The target is GatB/YqeY from Candidatus Saccharibacteria.

Target sequence: MANLKERIQADLKSAMLARDSLKTVTLQGLKAVILNEEVAKNVRDTGLDDIRIEQLIAREIKKRDEAAEMYEQGLNQQSAEKERAEKQILSVYLPDQLGESEIQDIVDSVITELNSEGIKDMGRVIATVKNKTGNKADGAVVAKLVKKRLQ

Starting binder sequence: HRPFTKEELQQEMIAGLREADRQKREAVRELEREARRRGPSKNPELDRQLFAMQVAAATRELVLEQLAKIRARQAQ

Structure prediction before any mutation:
Amino acid sequence: MANLKERIQADLKSAMLARDSLKTVTLQGLKAVILNEEVAKNVRDTGLDDIRIEQLIAREIKKRDEAAEMYEQGLNQQSAEKERAEKQILSVYLPDQLGESEIQDIVDSVITELNSEGIKDMGRVIATVKNKTGNKADGAVVAKLVKKRLQ
Amino acid sequence: HRPFTKEELQQEMIAGLREADRQKREAVRELEREARRRGPSKNPELDRQLFAMQVAAATRELVLEQLAKIRARQAQ
Repeated sequence: MANLKERIQADLKSAMLARDSLKTVTLQGLKAVILNEEVAKNVRDTGLDDIRIEQLIAREIKKRDEAAEMYEQGLNQQSAEKERAEKQILSVYLPDQLGESEIQDIVDSVITELNSEGIKDMGRVIATVKNKTGNKADGAVVAKLVKKRLQ
Repeated sequence: HRPFTKEELQQEMIAGLREADRQKREAVRELEREARRRGPSKNPELDRQLFAMQVAAATRELVLEQLAKIRARQAQ
């Protein structure tokens, strides 16, 4: 399995052969998102790289979290469960996610590395942590932990 | 501001999902009309895959649009 886009295509074919309709529709939708971005960026011939595809997947997962939350509030548990199942299908394409304590350790390390002394360094610390964590951590979680630490 | 009661939110969701489904059916009909206008395909399997991708994306975006409208009304 070479790159992420090829892995997604292979998994879609397998889901179709297995008649896994939820996985099929979820991956068809993901491929559409990737294609639309490739068109928007004029890179259909070369395709998006893995980092950009991971960013798109993270956005799709966030949309599903938000929809599930709304469905729960509106007492539509069946739709909420479907959103969560789709999230799980998409999650396999992201790197293993860092736990909060692991992210905190990286934040502490970066603060020490950059010799940061307070809130004025927050942007620099956040950017450095995000560079180290990539798509293994939600950027909002990183920002929250850095803000808490530098207050 | 007055948030929706649970019953009000449930009714808004029923109405929104019905509207998303109506819009999805309309979008599918338009995609089918466009495919007929193009005529015979050079690669029918690729066209079927692209159609399925377009339907999956449209279905998703129309539902999300209705949920966003409900959330916006809830915040007023």

Nothing here is measured in a lab: structures and outcomes alike are computed predictions.

## Design 1

Problem: Identify the predicted impact on binding of leucine in place of Gln49, in the binder's second helix. Compare with the template, the best design so far, here the starting binder.

Solution: Predicted binding strength falls sharply, and no reliable complex forms in the model. Gln49 has no consistent target contact in the template, so the contacts do not explain the loss.

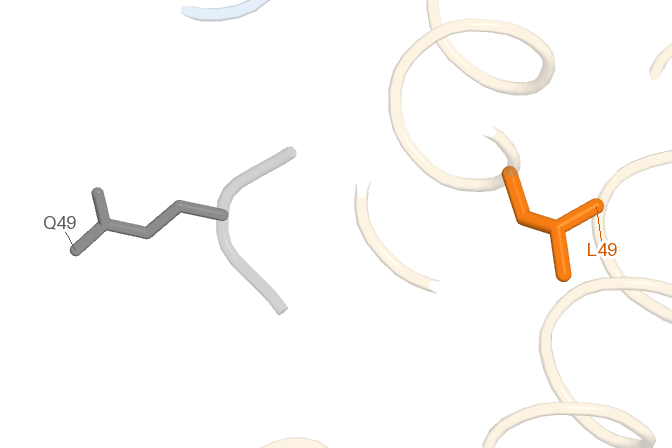
Leucine in place of Gln49, overlaid on the template's pose with the old side chain gray and the new one orange; target residues, blue in close-ups, are too distant to appear. Only one of the repeated predictions is pictured each time, with dashes for its possible hydrogen bonds; the text follows the consensus of the predictions, so the two can differ.

## Design 2

Problem: Tryptophan in place of Arg60, in the second helix, would impair predicted recognition of the target. True?

Solution: True, severely. Arg60 forms a salt bridge with target Glu83, despite lying against the like-charged target Arg64. With tryptophan the binder's placement becomes uncertain, plausibly because a bulky, neutral ring cannot replace that charge pair.

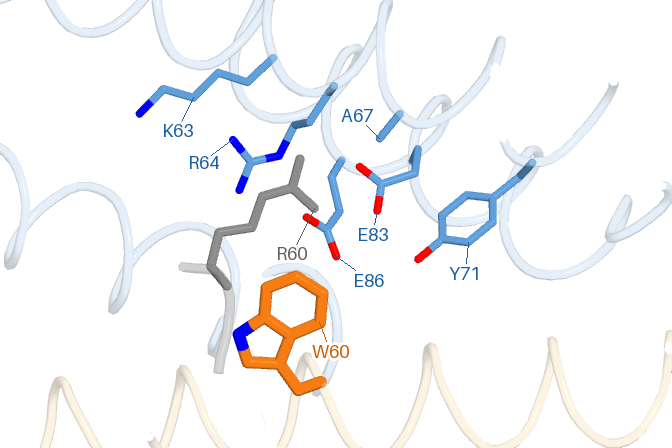
Tryptophan in place of Arg60, overlaid near target Lys63, Arg64, Glu83 and Glu86.

## Design 3

Problem: Do tyrosine in place of Met13, threonine in place of Met53 and tyrosine in place of Arg71 strengthen the binder's predicted hold?

Solution: No, modelled binding is far weaker, with no dependable pose. In the template, first-helix Met13 rests on target Met70, Tyr71 and Gly74. On the second helix, Met53 meets target Lys31, Ala32 and Leu35, and Arg71 touches target Met70. Three flexible side chains change together, so none can be singled out.

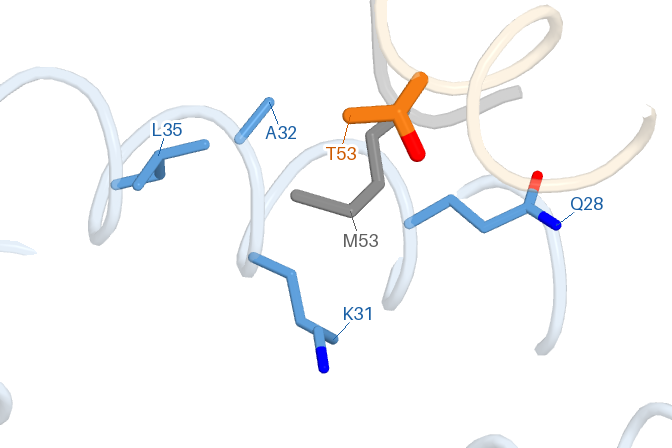
Threonine in place of Met53, overlaid near target Gln28, Lys31, Ala32 and Leu35.

## Design 4

Problem: Identify the predicted effect of glutamate in place of Arg60.

Solution: Predicted binding drops steeply, and the binder finds no clear position. Glutamate might complement target Arg64, but it would repel target Glu83. As tryptophan also fares badly, arginine's positive charge and reach probably matter.

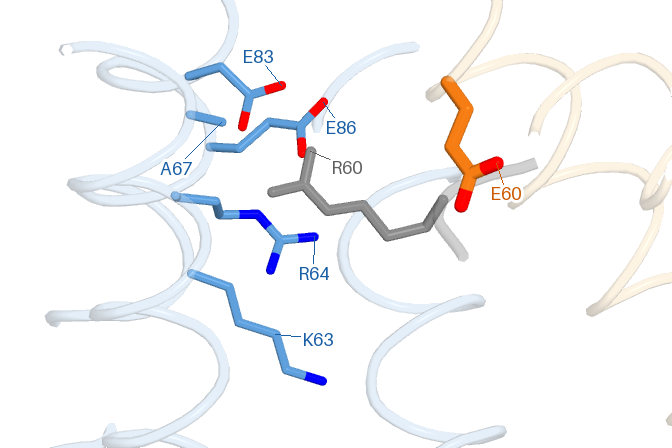
Glutamate in place of Arg60, overlaid near target Lys63, Arg64, Glu83 and Glu86.

## Design 5

Problem: Isoleucine in place of Leu9, tyrosine in place of Ala56 and aspartate in place of Glu61 would impair predicted recognition. True?

Solution: Not true; predicted recognition improves, and this becomes the template. Leu9 lies against target Gln73 and Gly74, whereas Ile9 only grazes Gln73. Ala56 touches target Gln28, whereas Tyr56 reaches target Val25 and Glu86, hydrogen bonding to the latter. The shorter Asp61 gives up Glu61's salt bridge with target Lys63.

The pose also shifts. Binder Gln10, Met13 and Ile14 gain contacts with target Leu75, Gln73 and Gly74, respectively. Met13 leaves target Tyr71 and Gly74, and Met53 leaves target Lys31. This comparison alone cannot credit any one edit.

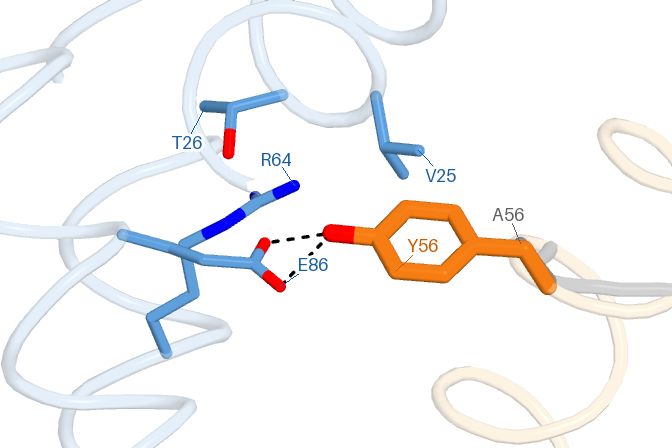
Tyrosine in place of Ala56 near target Val25 and Glu86, with the old binder overlaid on the new pose.

## Design 6

Problem: Does arginine in place of Gln10, in the first helix, tighten predicted binding?

Solution: No, predicted binding is much weaker, and the pose becomes unreliable. Gln10 sits against Leu75 in a target loop. A longer, charged side chain may suit that nonpolar neighbor poorly.

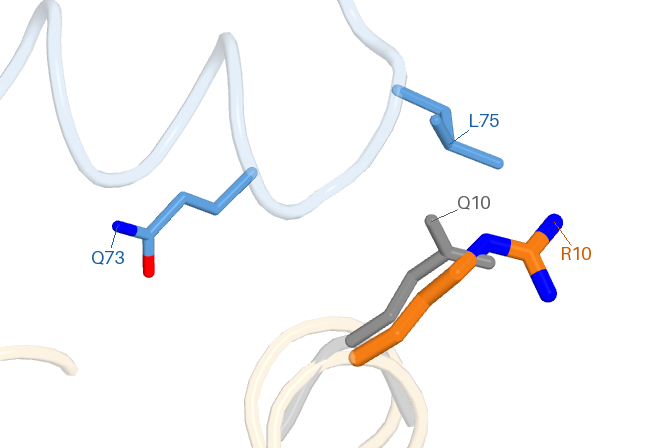
Arginine in place of Gln10, overlaid near target Gln73 and Leu75.

## Design 7

Problem: Identify the predicted impact of tryptophan in place of Arg60, methionine in place of Leu64 and tyrosine in place of Leu67.

Solution: Computed binding strength decreases greatly, with no trustworthy complex. In this template, Arg60 pairs with both target Glu83 and Glu86. Leu64 covers target Lys63, Glu66 and Ala67, while Leu67 touches target Glu66 and Met70. Tryptophan alone is damaging in Design 2 and may suffice here, leaving the other edits unjudged.

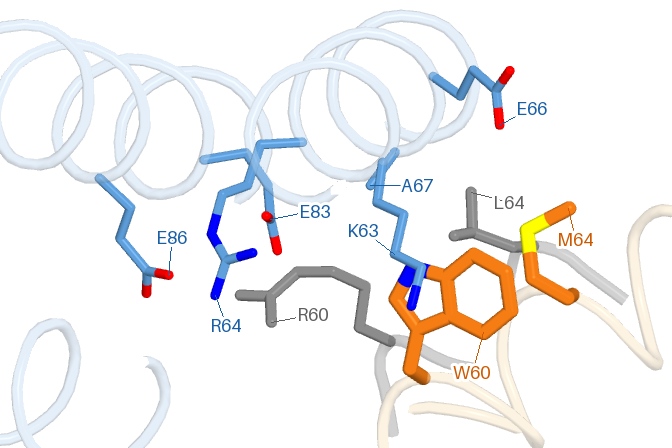
Tryptophan in place of Arg60 and methionine in place of Leu64, near target Lys63, Arg64, Glu66, Ala67, Glu83 and Glu86.

## Design 8

Problem: Tyrosine in place of Arg71 would impair predicted recognition. True?

Solution: True, and by a wide margin. Binder Arg71 now forms salt bridges with target Glu66 and Glu69. With neutral tyrosine no convincing pose remains, suggesting that this acidic pair needs a positive partner.

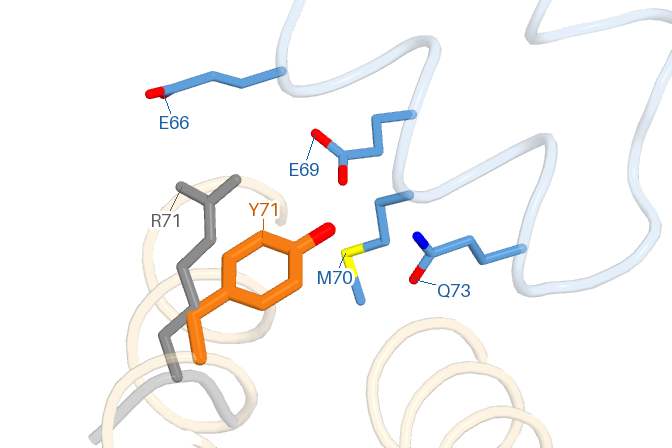
Tyrosine in place of Arg71, overlaid near target Glu66, Glu69, Met70 and Gln73.

## Design 9

Problem: Do aspartate in place of Gly16, lysine in place of Leu17 and isoleucine in place of Leu64 strengthen predicted binding?

Solution: No, predicted binding weakens drastically, and the docking is uncertain. Gly16 skims target Met70, and Leu17 lies across target Met70, Tyr71 and Gly74. Two charges beside this largely nonpolar patch could be costly, though isoleucine may also disturb Leu64's fit against target Lys63, Glu66 and Ala67.

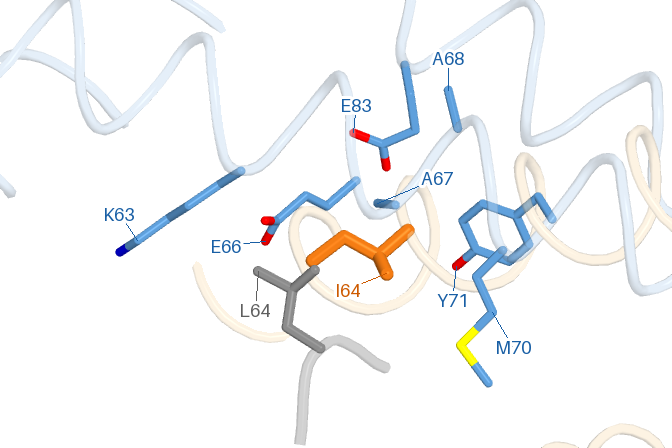
Isoleucine in place of Leu64, overlaid near target Lys63, Glu66 and Ala67.

## Design 10

Problem: Identify the predicted effect of alanine in place of Tyr56.

Solution: Predicted binding strength increases, making this the template. Alanine only brushes target Val25 and gives up tyrosine's packing and hydrogen bond with target Glu86. The contacts do not explain the gain, but it suggests that Design 5 improves despite its tyrosine.

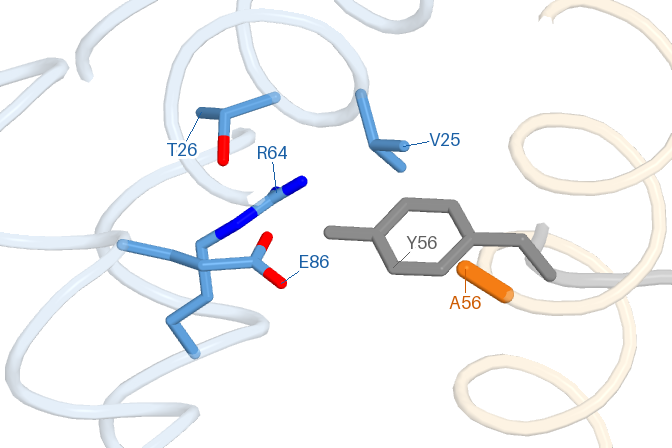
Alanine in place of Tyr56, near target Val25 and Glu86.

## Design 11

Problem: Tyrosine in place of Leu17, isoleucine in place of Met53 and phenylalanine in place of Leu67 would impair predicted recognition. True?

Solution: True, substantially. Tyr17 loses target Met70, though it reaches target Asn76 and hydrogen bonds to the backbone of target Gly74. Met53 spans target Val25, Gln28 and Gly29, but Ile53 keeps only Gln28. Phe67 trades target Glu66 for Glu69, and binder Arg71 loses its bridge to Glu66. These losses may outweigh the new contacts, but no edit is isolated.

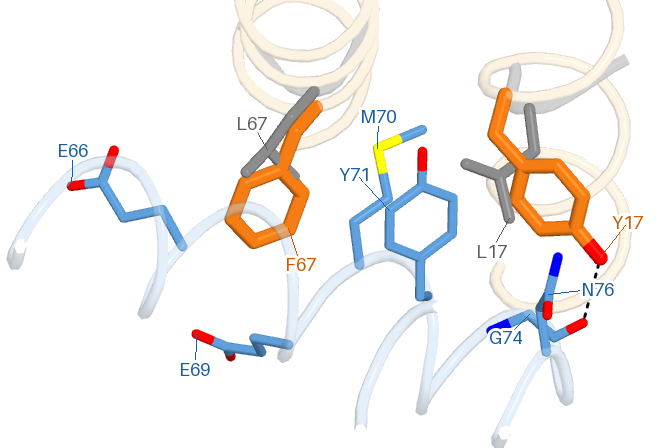
Tyrosine in place of Leu17 and phenylalanine in place of Leu67, near target Glu66, Glu69, Met70, Tyr71, Gly74 and Asn76.

## Design 12

Problem: Does leucine in place of Ile9 strengthen the predicted hold?

Solution: No, predicted binding stays roughly where it is, and the template keeps Ile9. Both residues just graze target Gln73. This design differs from the start only by Asp61, which points to that edit as the source of the gain, perhaps through the shifted pose.

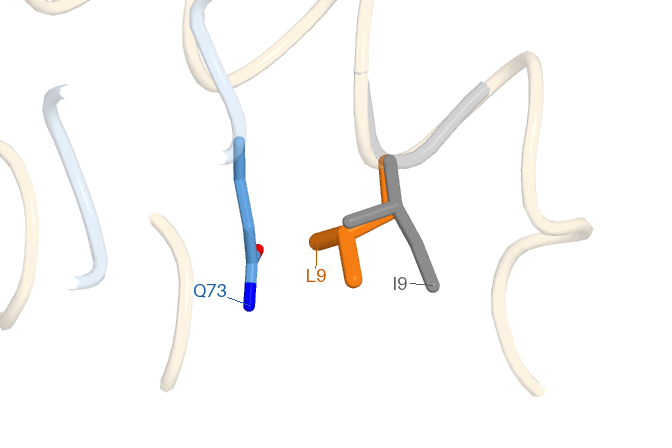
Leucine in place of Ile9, near target Gln73.

## Design 13

Problem: Identify the predicted impact of tryptophan in place of Ile9, phenylalanine in place of Leu17 and tryptophan in place of Arg60.

Solution: Predicted binding falls heavily, leaving no credible pose. Ile9 hardly meets the target, while Leu17 covers the patch around target Met70. Losing Arg60's bridges to target Glu83 and Glu86 could explain the result alone, so the other two rings cannot be judged.

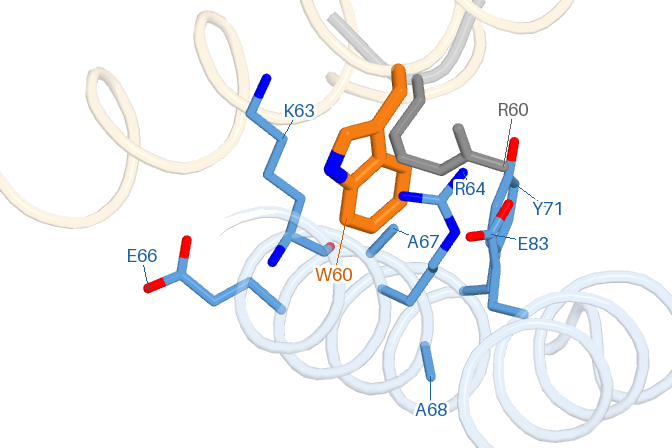
Tryptophan in place of Arg60, overlaid near target Lys63, Arg64 and Glu83.

## Design 14

Problem: Glutamate in place of Ala52, in the second helix, would impair predicted recognition. True?

Solution: Not true; predicted recognition stays steady, and the template stands. Either residue makes only slight contact with target Val25, so this position probably has room for a charge.

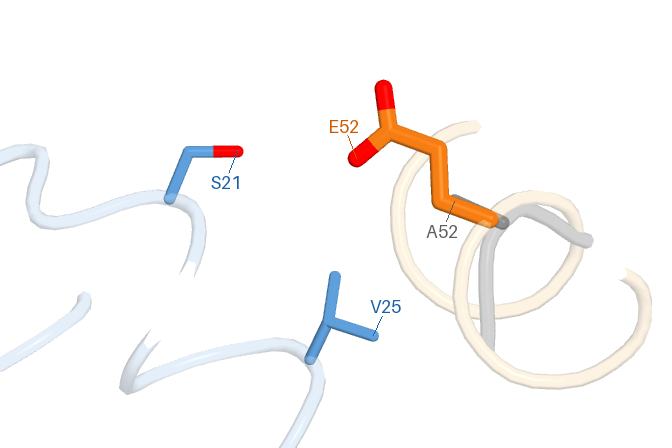
Glutamate in place of Ala52, near target Ser21 and Val25.

## Design 15

Problem: Do alanine in place of Arg38, asparagine in place of Leu50 and arginine in place of Ala56 strengthen predicted binding?

Solution: No, it is predicted to change little, and the edits are not kept. Binder position 38 stays clear of lasting contact, and position 50 only skims target Gln28, before and after. Arg56 packs against target Val25 and Lys82 and bridges to target Glu83 and Glu86. Repulsion from Lys82 may offset those bridges.

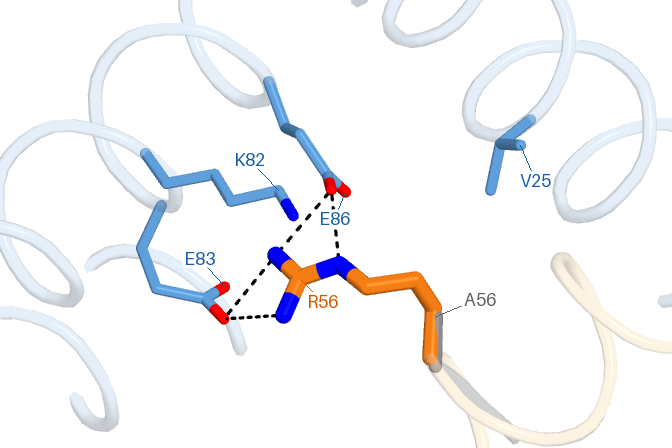
Arginine in place of Ala56, near target Val25, Lys82, Glu83 and Glu86.

## Design 16

Problem: Identify the predicted effect of asparagine in place of Leu50, lysine in place of Leu67 and asparagine in place of Gln74.

Solution: Predicted binding strength is essentially unaffected, so the template stays. Binder positions 50 and 74 remain marginal. Like leucine, Lys67 rests on target Met70, and it adds salt bridges with target Glu66 and Glu69 and a hydrogen bond to Glu66's backbone. The cost of shedding water from these charges may cancel the benefit.

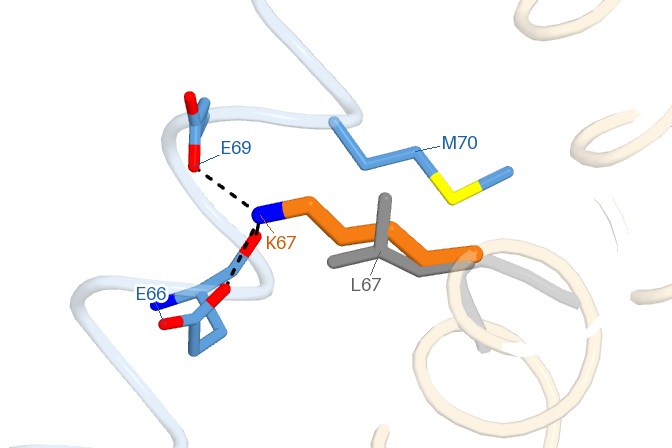
Lysine in place of Leu67, near target Glu66, Glu69 and Met70.

## Design 17

Problem: Isoleucine in place of Leu17, glutamine in place of Met53 and isoleucine in place of Val63 would impair predicted recognition. True?

Solution: Not true; predicted recognition holds about level, and the template is unchanged. Ile17 keeps target Met70, Tyr71 and Gly74, and Ile63 keeps valine's contacts with target Ala67, Met70 and Tyr71. Gln53 retains target Gln28 and Gly29 but loses Val25, while binder Gln49 picks up target Thr24. Similar side chains appear to preserve most of the fit.

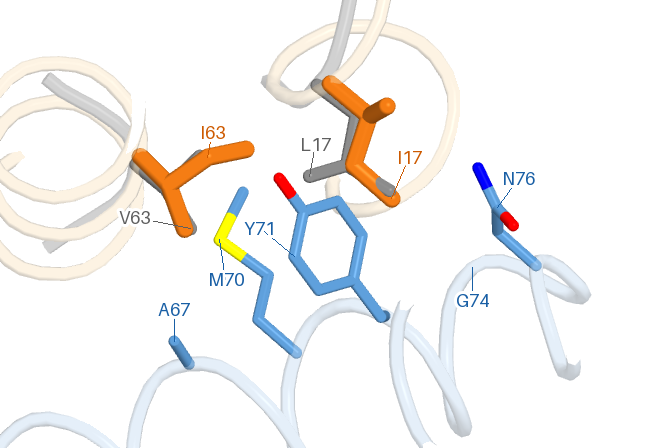
Isoleucine in place of both Leu17 and Val63, near target Ala67, Met70, Tyr71 and Gly74.

## Design 18

Problem: Do valine in place of Leu46, serine in place of Val63 and valine in place of Ile70 strengthen the predicted hold?

Solution: No, computed binding is far weaker, with no well-defined pose. Leu46 and Ile70 only brush target Gln28 and Met70, respectively, whereas Val63 nestles against target Ala67, Met70 and Tyr71. Small, polar serine is the likeliest cause, though it is not tested alone.

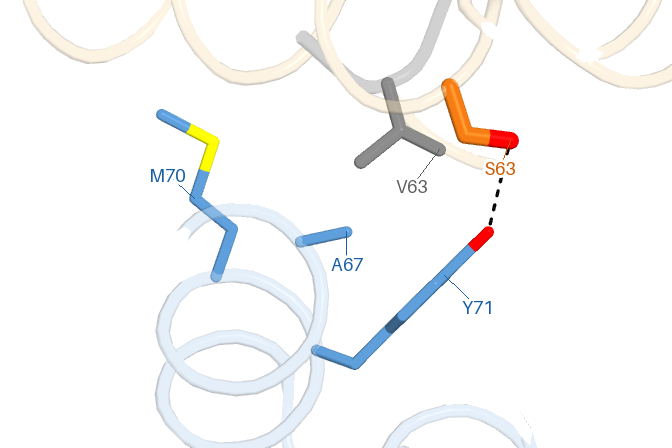
Serine in place of Val63, near target Ala67, Met70 and Tyr71.

## What the predictions favor

The best overall is Design 10, with isoleucine in place of Leu9 and aspartate in place of Glu61. It is predicted to bind far better than the start, with a confidently modelled interface.

Final binder sequence: HRPFTKEEIQQEMIAGLREADRQKREAVRELEREARRRGPSKNPELDRQLFAMQVAAATRDLVLEQLAKIRARQAQ

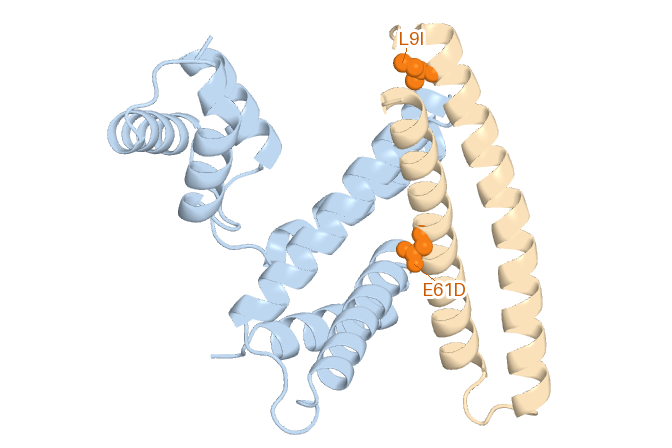
The final complex, with the target pale blue, the binder pale orange and side chains that differ from the start as orange spheres.

The predictions favor a nonpolar center flanked by positive charges. Binder Met13, Leu17, Val63 and Leu67 surround target Met70, with Leu64 alongside on target Ala67 and Ile14 on target Gly74. Medium-sized aliphatic residues suit binder positions 17 and 63, while position 67 also appears to accept lysine. Binder Arg60 pairs with target Glu83 and Glu86, and binder Arg71 with target Glu66 and Glu69; every tested replacement of either is strongly disfavored.

At the edges, the predictions favor keeping binder Gln10 against target Leu75, Gln49 where it hydrogen bonds to target Gln28 in the final model, and a flexible methionine or glutamine at 53. They prefer aspartate to glutamate at binder position 61, and alanine to tyrosine at 56. Charges or aromatic rings at binder position 17 and serine at 63 are best treated with caution, although the evidence comes only from combined edits. Extra hydrogen bonds and salt bridges do not by themselves improve predicted binding.